# Mutations in an antibody Fv directed at a cupin barrel domain

The site on this Cupin 2 conserved barrel domain protein, from the Patescibacteria group, mixes aromatic and aliphatic side chains with histidines and charged groups. A binder must cover the nonpolar surface while finding partners for the polar atoms it buries. All structures and binding outcomes described here are computed, not measured.

Target: MHEPAPEELWRRKLVDEGFDNVYIWRDAPHAEYHDHSHPFTSAHIILDGEMRVVSEKEGRILRPGDRMDVIAGTIHSVAMGDEGCRYIVAEKH

Starting Fv: VH: EVQLVQSGAEVKKPGESLKISCKGSGYDFKYYYMGWVRQMPGKGLEWMGIIYPKDSDTRYSPSFQGQVTISADKSISTAYLQWSSLKASDTAMYYCARSKDSPFALGFWGQGTLVTVSS VL: DIVMTQSPDSLAVSLGERATINCKSSQSVFHSLSGKYLLAWYQQKPGQPPKLLIYWASTRASGVPDRFSGSGSGTDFTLTISSLQAEDVAVYYCQQGMFMLLTFGQGTKVEIK

The predicted pose of the binder on its target:
Amino acid sequence: MHEPAPEELWRRKLVDEGFDNVYIWRDAPHAEYHDHSHPFTSAHIILDGEMRVVSEKEGRILRPGDRMDVIAGTIHSVAMGDEGCRYIVAEKH
Amino acid sequence: EVQLVQSGAEVKKPGESLKISCKGSGYDFKYYYMGWVRQMPGKGLEWMGIIYPKDSDTRYSPSFQGQVTISADKSISTAYLQWSSLKASDTAMYYCARSKDSPFALGFWGQGTLVTVSS
Amino acid sequence: DIVMTQSPDSLAVSLGERATINCKSSQSVFHSLSGKYLLAWYQQKPGQPPKLLIYWASTRASGVPDRFSGSGSGTDFTLTISSLQAEDVAVYYCQQGMFMLLTFGQGTKVEIK
């Protein structure tokens, strides 16, 4: 039996969940995105490297295979790890 | 200081192969996308594609897919743009450009390599 | 493909006057994780490589004079030179980067009137 690539499995799952705009992004080591929010829900799945996410209630370090959803209107900030981070982004408009 | 130094100008005939280079210094080469941009004489900028040197993840503009090969050798901090068979329409200035922390912004540019293809 | 359309194609402005260049994308260029637009502006003077002026739609790159500003949202973006200087004669390009597939606008040539 074949094993599809992890990215393809996630893409199919996210589309089935009603996400649109599913794509892969990569940021450099220690890239930062300061506090912000957006009026739609987004999902993020880590493929390589690490991403540190901080919201008002908690901080998490996300590693390959981890998923984090950002509910519409949630203020969050992000910093990439020592080797950067490659991740899937999906948006539900 | 980030510097991108490109190989020198080329004068070629149609049908010949060519590989031009872009050497990066002053940063950790493997962690930043390197892009290639064409500018035909008197024309605008055309993005050709990018490569992530650490894993050779390569993305091409649809206009250039199958027309050129983008590659990198991270052991010598060098990216390449390559044609297997040049055409007269490949006459242009070719720039390499390194991304900033996000891959979409081309923050650092090489001096350009002029490629002239004529019979 | 996201098409970037600049207007005007060329612009003649008197020294010290305001120059305004518009750029439209065929679809949204919003990046959710950063909360910003994947939109950059470049300046290319004759005989030189391009130079990054603005990224994230409104952030000036290091060393860029404050007379250059970027604005806009959604699909409509503007580069403004508040007081044109002789050294600002150049071609200006907008560029988007959605999906890590970059495209440039066709360019706007700015000249002194």

Numbering is sequential along each chain. Each mutant is compared with the working design, the best found up to that point.

## Light-chain F99→A

The F99→A mutant is predicted to bind about as well as the working design, here the starting Fv. Alanine at this CDR-L3 position still touches target Y23, and light-chain M100 gains contact with target I24. The phenyl ring appears dispensable, but the mutation is not retained.

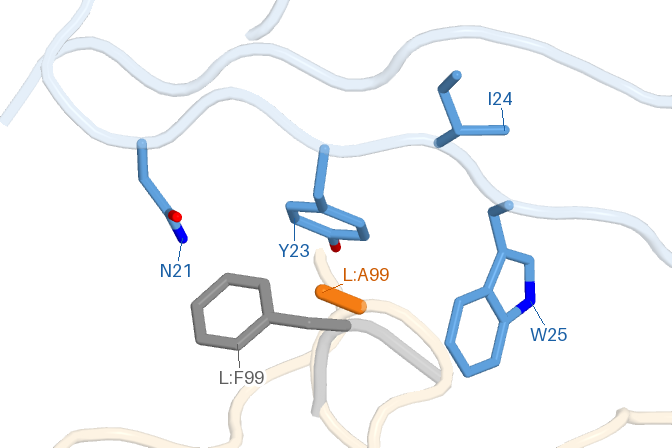
Light-chain F99→A near target Y23 and I24, with the old side chain gray, the new one orange and target residues blue. Throughout, dashed lines are the polar contacts of just the one model drawn; the description keeps to bonds found in a majority of the models.

## Heavy-chain D57→E

Introducing D57→E leaves the predicted grip on the target unchanged. Either acid forms a salt bridge from CDR-H2 to target R26, whose flexible side chain presumably accommodates the extra methylene. Aspartate stays.

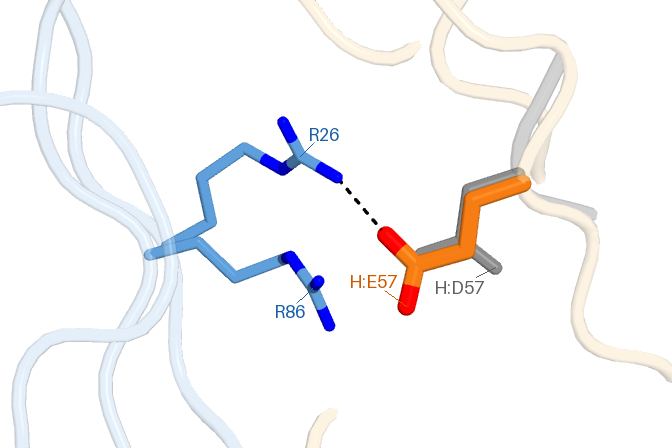
Heavy-chain D57→E with target R26 and R86.

## Heavy-chain Y33→R

With Y33→R, predicted affinity sinks far below that of the working design. The CDR-H1 tyrosine lies against target R26 and hydrogen-bonds to it, whereas the mutant cannot be placed with confidence. Loss of the ring and repulsion between arginines are plausible causes, though neither is established.

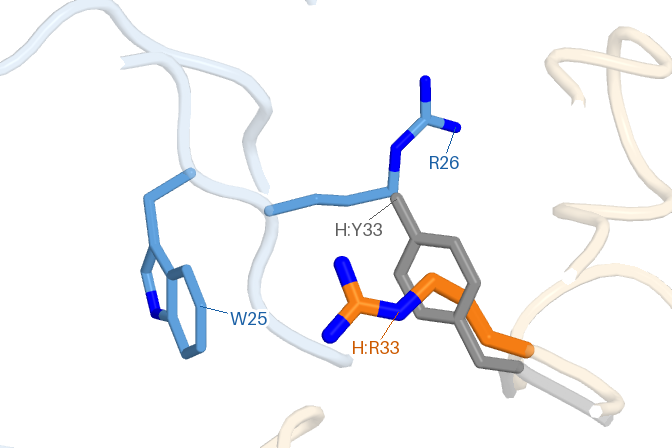
Heavy-chain Y33→R with target W25 and R26.

## Heavy-chain P103→G

The P103→G mutant is expected to bind about as well as the working design. The CDR-H3 proline rests on target W25 and R26, while glycine only grazes R26. The contacts do not explain why this loss is tolerated. Proline remains.

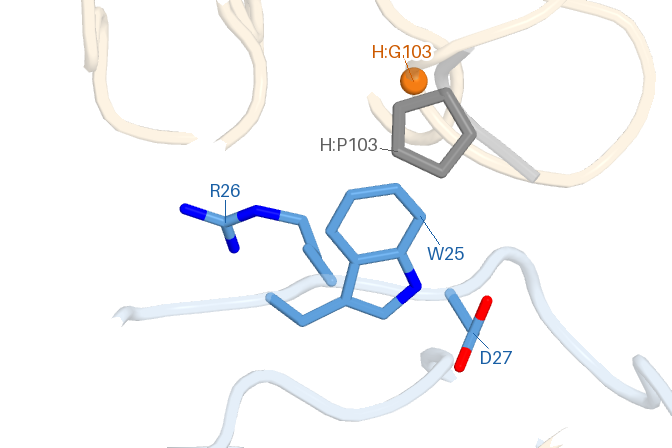
Heavy-chain P103→G with target W25, R26 and D27.

## Heavy-chain D101→L

Placing D101→L in CDR-H3 leaves the modelled grip unchanged, and it is not adopted. The main-chain hydrogen bond to target A28, which needs no particular side chain, survives, although packing on A28 does not. Light-chain H31 gains contact with target Y23 but loses its hydrogen bond to W25, and light-chain H31 and L33 both leave target Y33.

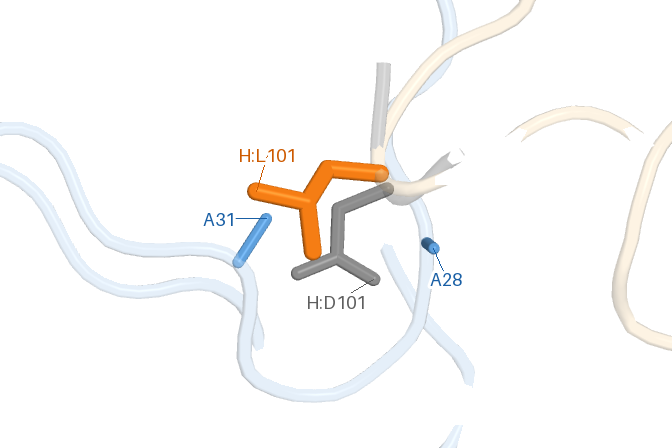
Heavy-chain D101→L with target A28 and A31.

## Heavy-chain D101→K

With D101→K, predicted affinity rises, and this mutant becomes the working design. Lysine keeps both the main-chain bond and the packing at target A28 and also reaches A31. The light-chain losses seen with leucine recur. Since leucine also removes the negative charge without benefit, lysine's reach or positive charge is the likelier explanation.

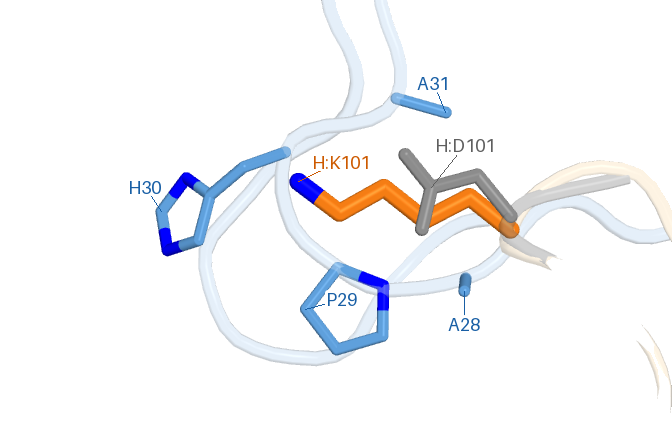
Heavy-chain D101→K with target A28, P29, H30 and A31.

## Light-chain M98→Y

The M98→Y mutant is expected to match the working design in binding, and is not kept. The CDR-L3 tyrosine preserves methionine's contact with target Y23 and adds hydrogen bonds to N21 and E91, while light-chain H31 regains target Y33. The new bonds may only repay the cost of stripping water from these polar groups.

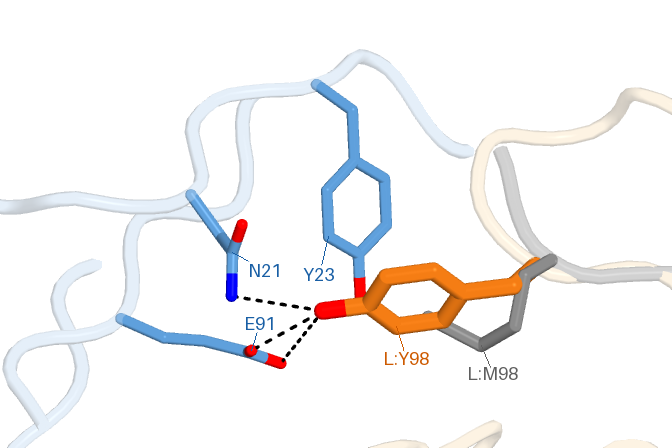
Light-chain M98→Y with target N21, Y23 and E91.

## Light-chain L33→R

Grafting L33→R onto the working design loosens its predicted grip. This CDR-L1 leucine occupies a pocket lined by target H44, M51, V78 and Y87. Arginine hydrogen-bonds to target H44 and H76 but loses M51, and the main-chain bond from light-chain G35 to target H36 disappears. Burying a charge in this largely nonpolar space probably costs more than the new bonds return.

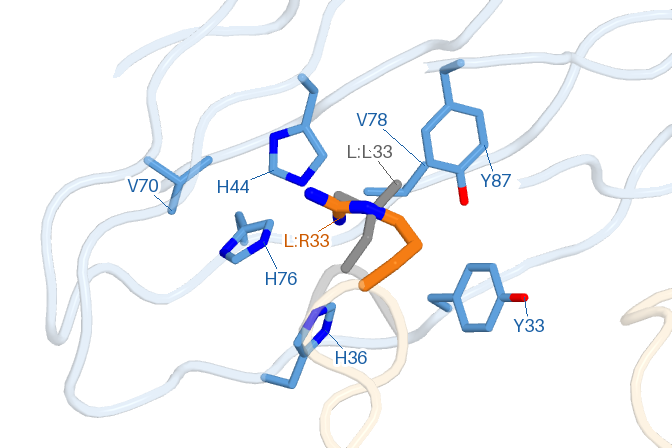
Light-chain L33→R with target H44, H76, V78 and Y87.

## Heavy-chain Y31→I

With Y31→I, computed affinity falls below that of the working design. The CDR-H1 tyrosine spans target P29 and E83, but the shorter, branched isoleucine reaches only P29. Heavy-chain Y32, K101 and F104 also lose their packing on target A28, A31 and W25, respectively, suggesting that the ring helps seat the heavy chain.

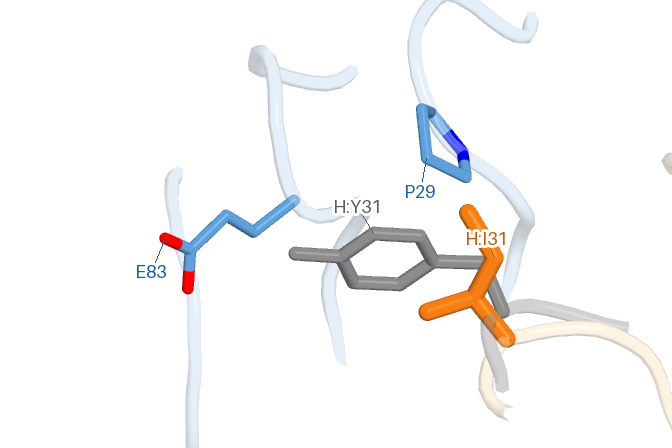
Heavy-chain Y31→I with target P29 and E83.

## Light-chain L33→Y

The L33→Y mutant is predicted to bind far less tightly than the working design. Tyrosine keeps leucine's pocket contacts and adds target Y33 and V89. However, light-chain F30 leaves target H38 and F40, and light-chain S32 loses its main-chain bond to target H36. Like arginine, tyrosine seems too large to enter without displacing the surrounding loop.

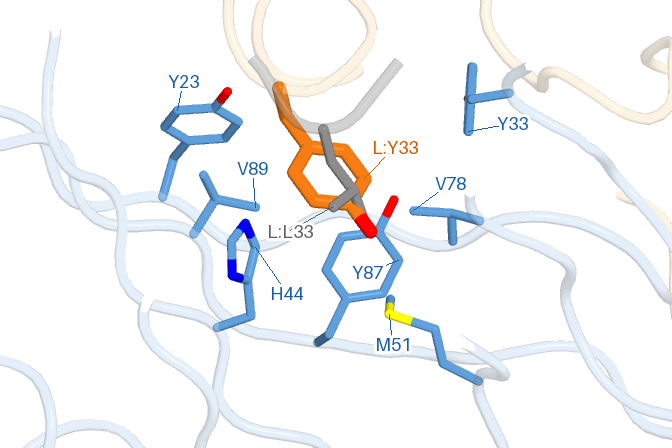
Light-chain L33→Y with target Y33, H44, M51, V78, Y87 and V89.

## Light-chain G35→M

Introducing G35→M greatly weakens the modelled grip. Methionine lies along target H36, S37 and H38 but forfeits glycine's main-chain hydrogen bond to H36. Light-chain S32 loses its own bond to H36, and both it and light-chain F30 leave target H38. A side chain here probably prevents the close backbone approach that glycine allows.

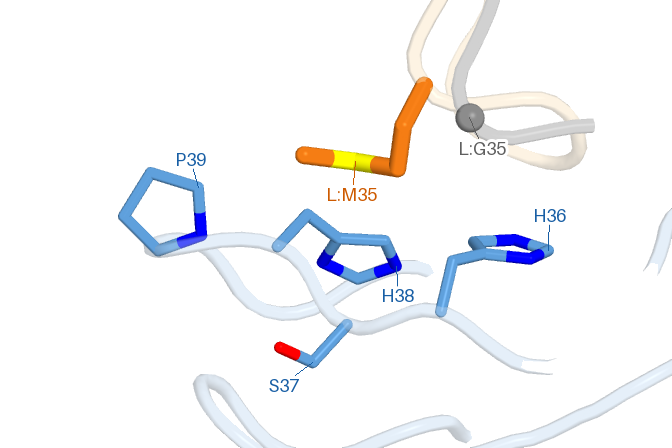
Light-chain G35→M with target H36, S37, H38 and P39.

## Light-chain S34→G

With S34→G, predicted affinity rises above that of the working design, and the mutation is carried forward. Serine contacts target Y33, whereas glycine merely brushes Y33 and H36. The gain appears indirect: light-chain H31 now hydrogen-bonds to target Y23 and packs against Y33 and Y87. Glycine's backbone freedom may let CDR-L1 settle more closely.

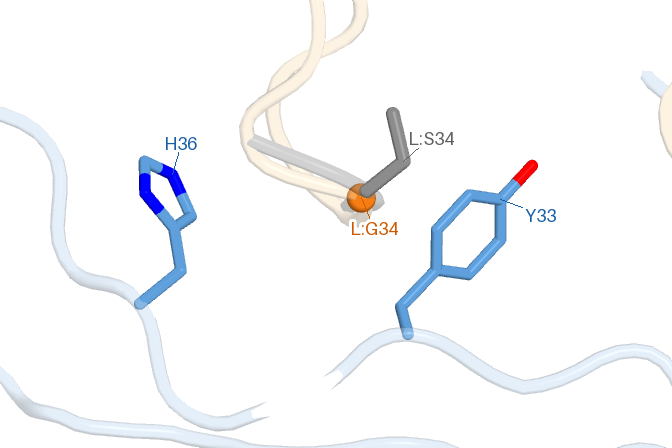
Light-chain S34→G with target Y33 and H36.

## Light-chain F99→Y

The F99→Y mutant is predicted to bind more tightly than the working design, and replaces it. The ring stays on target Y23, while the residue now also touches and hydrogen-bonds to N21. Given that alanine was neutral in an earlier background, the benefit probably comes from the hydroxyl reaching this amide, with the ring serving as its support.

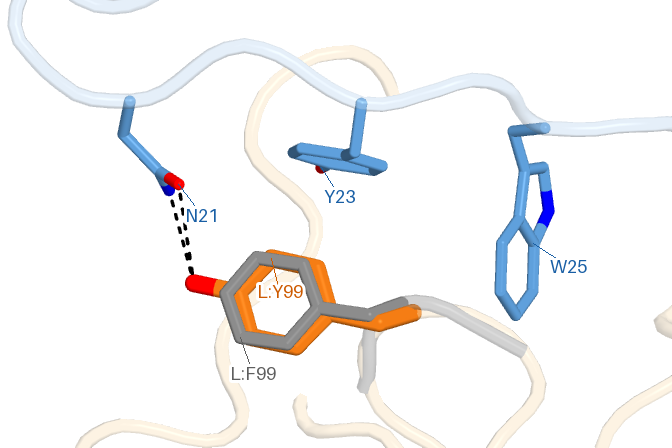
Light-chain F99→Y with target N21, Y23 and W25.

## Heavy-chain D57→E in the updated background

Grafting D57→E onto the present working design again leaves the predicted grip unchanged. The salt bridge to target R26 persists, supporting the view that either length of acid serves. Aspartate is kept.

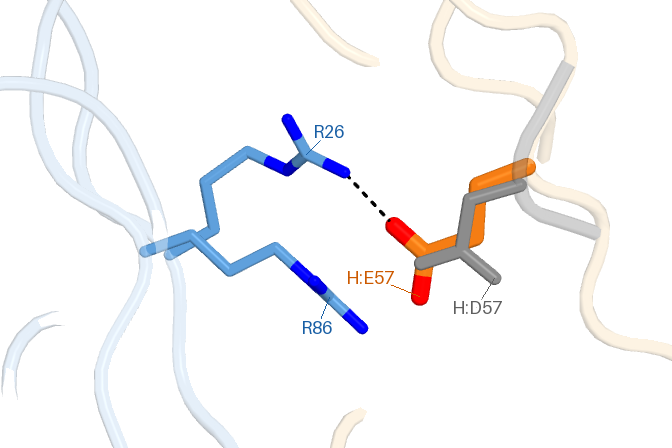
Heavy-chain D57→E in the updated design, with target R26 and R86.

## Light-chain K36→L

With K36→L, computed affinity stays level, so lysine remains. Both side chains pack against target Y33 from CDR-L1. This suggests that lysine contributes through its hydrocarbon stem, which leucine can mimic, more than through its charge.

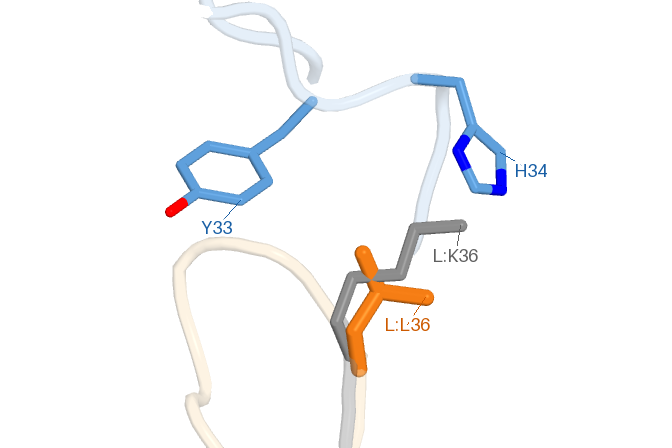
Light-chain K36→L with target Y33 and H34.

## Heavy-chain Y52→H

The Y52→H mutant is expected to bind about as well as the working design, and is not adopted. The smaller CDR-H2 ring still rests on target R26. Heavy-chain Y33 loses its hydrogen bond to R26, while heavy-chain K54 gains salt bridges to target D48 and E83, and heavy-chain S102 bonds to target Y33. These changes may offset one another.

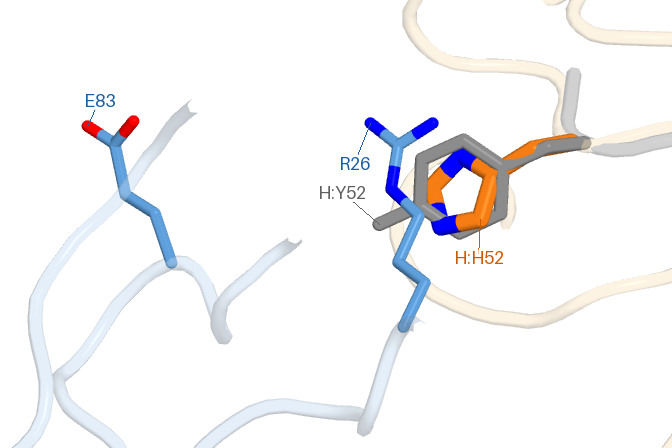
Heavy-chain Y52→H with target R26 and E83.

## Heavy-chain Y33→N

Introducing Y33→N loosens the predicted grip. Asparagine makes no stable contact with the target, so tyrosine's packing and hydrogen bond at target R26 both vanish. Because this neutral replacement also fares worse, charge repulsion is unlikely to be the whole explanation at this position, and the ring itself probably matters.

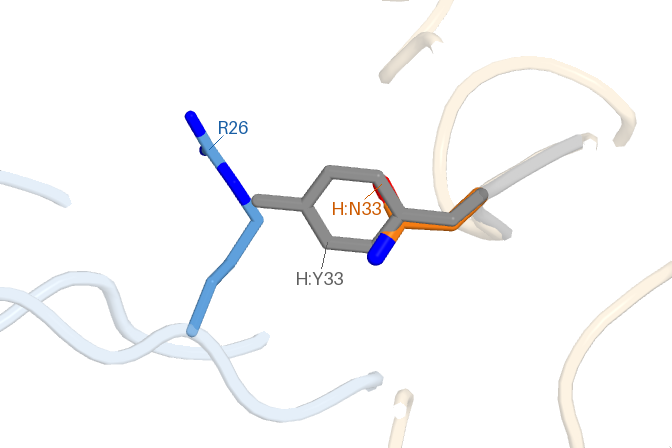
Heavy-chain Y33→N with target R26.

## The resulting design and the preferences of the site

The best design combines heavy-chain D101→K with light-chain S34→G + F99→Y. It is predicted to bind far better than the starting Fv, and its interface is modelled with confidence.

Final Fv: VH: EVQLVQSGAEVKKPGESLKISCKGSGYDFKYYYMGWVRQMPGKGLEWMGIIYPKDSDTRYSPSFQGQVTISADKSISTAYLQWSSLKASDTAMYYCARSKKSPFALGFWGQGTLVTVSS VL: DIVMTQSPDSLAVSLGERATINCKSSQSVFHSLGGKYLLAWYQQKPGQPPKLLIYWASTRASGVPDRFSGSGSGTDFTLTISSLQAEDVAVYYCQQGMYMLLTFGQGTKVEIK

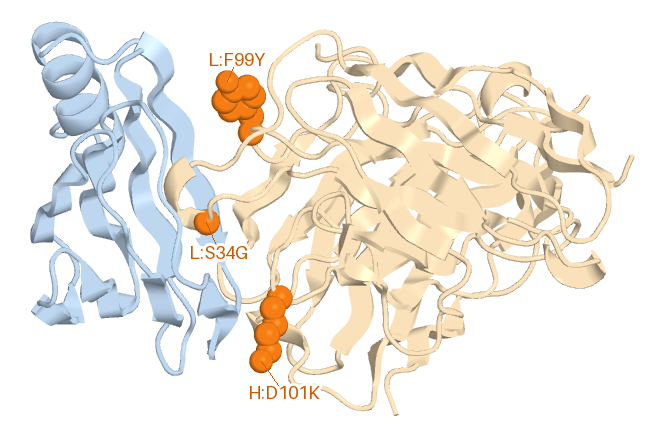
The final complex, with the target pale blue, the binder pale orange and the mutated side chains as orange spheres.

On the heavy chain, the predictions favor tyrosine at position 33 against target R26, with acids at 55 and 57 forming salt bridges to the same arginine. They also favor tyrosine at 31, spanning target P29 and E83, and lysine at 101, reaching A28 and A31. Heavy-chain positions 52, 57 and 103 tolerate the replacements tried.

On the light chain, they favor a compact, nonpolar leucine at position 33 in the pocket formed by target H44, M51, V78 and Y87. Glycines at 34 and 35 appear to help CDR-L1 fit, with light-chain H31 among the target's aromatic rings and the loop backbone bonded to target H36. Tyrosine at light-chain 99 supplies a partner for target N21.

The predictions argue against large or charged residues in the pocket, bulk at light-chain 35, and removal of the tyrosine rings at heavy-chain 31 and 33. At this site, added contacts can be a poor trade when they disturb the backbone hydrogen bonds between CDR-L1 and target H36.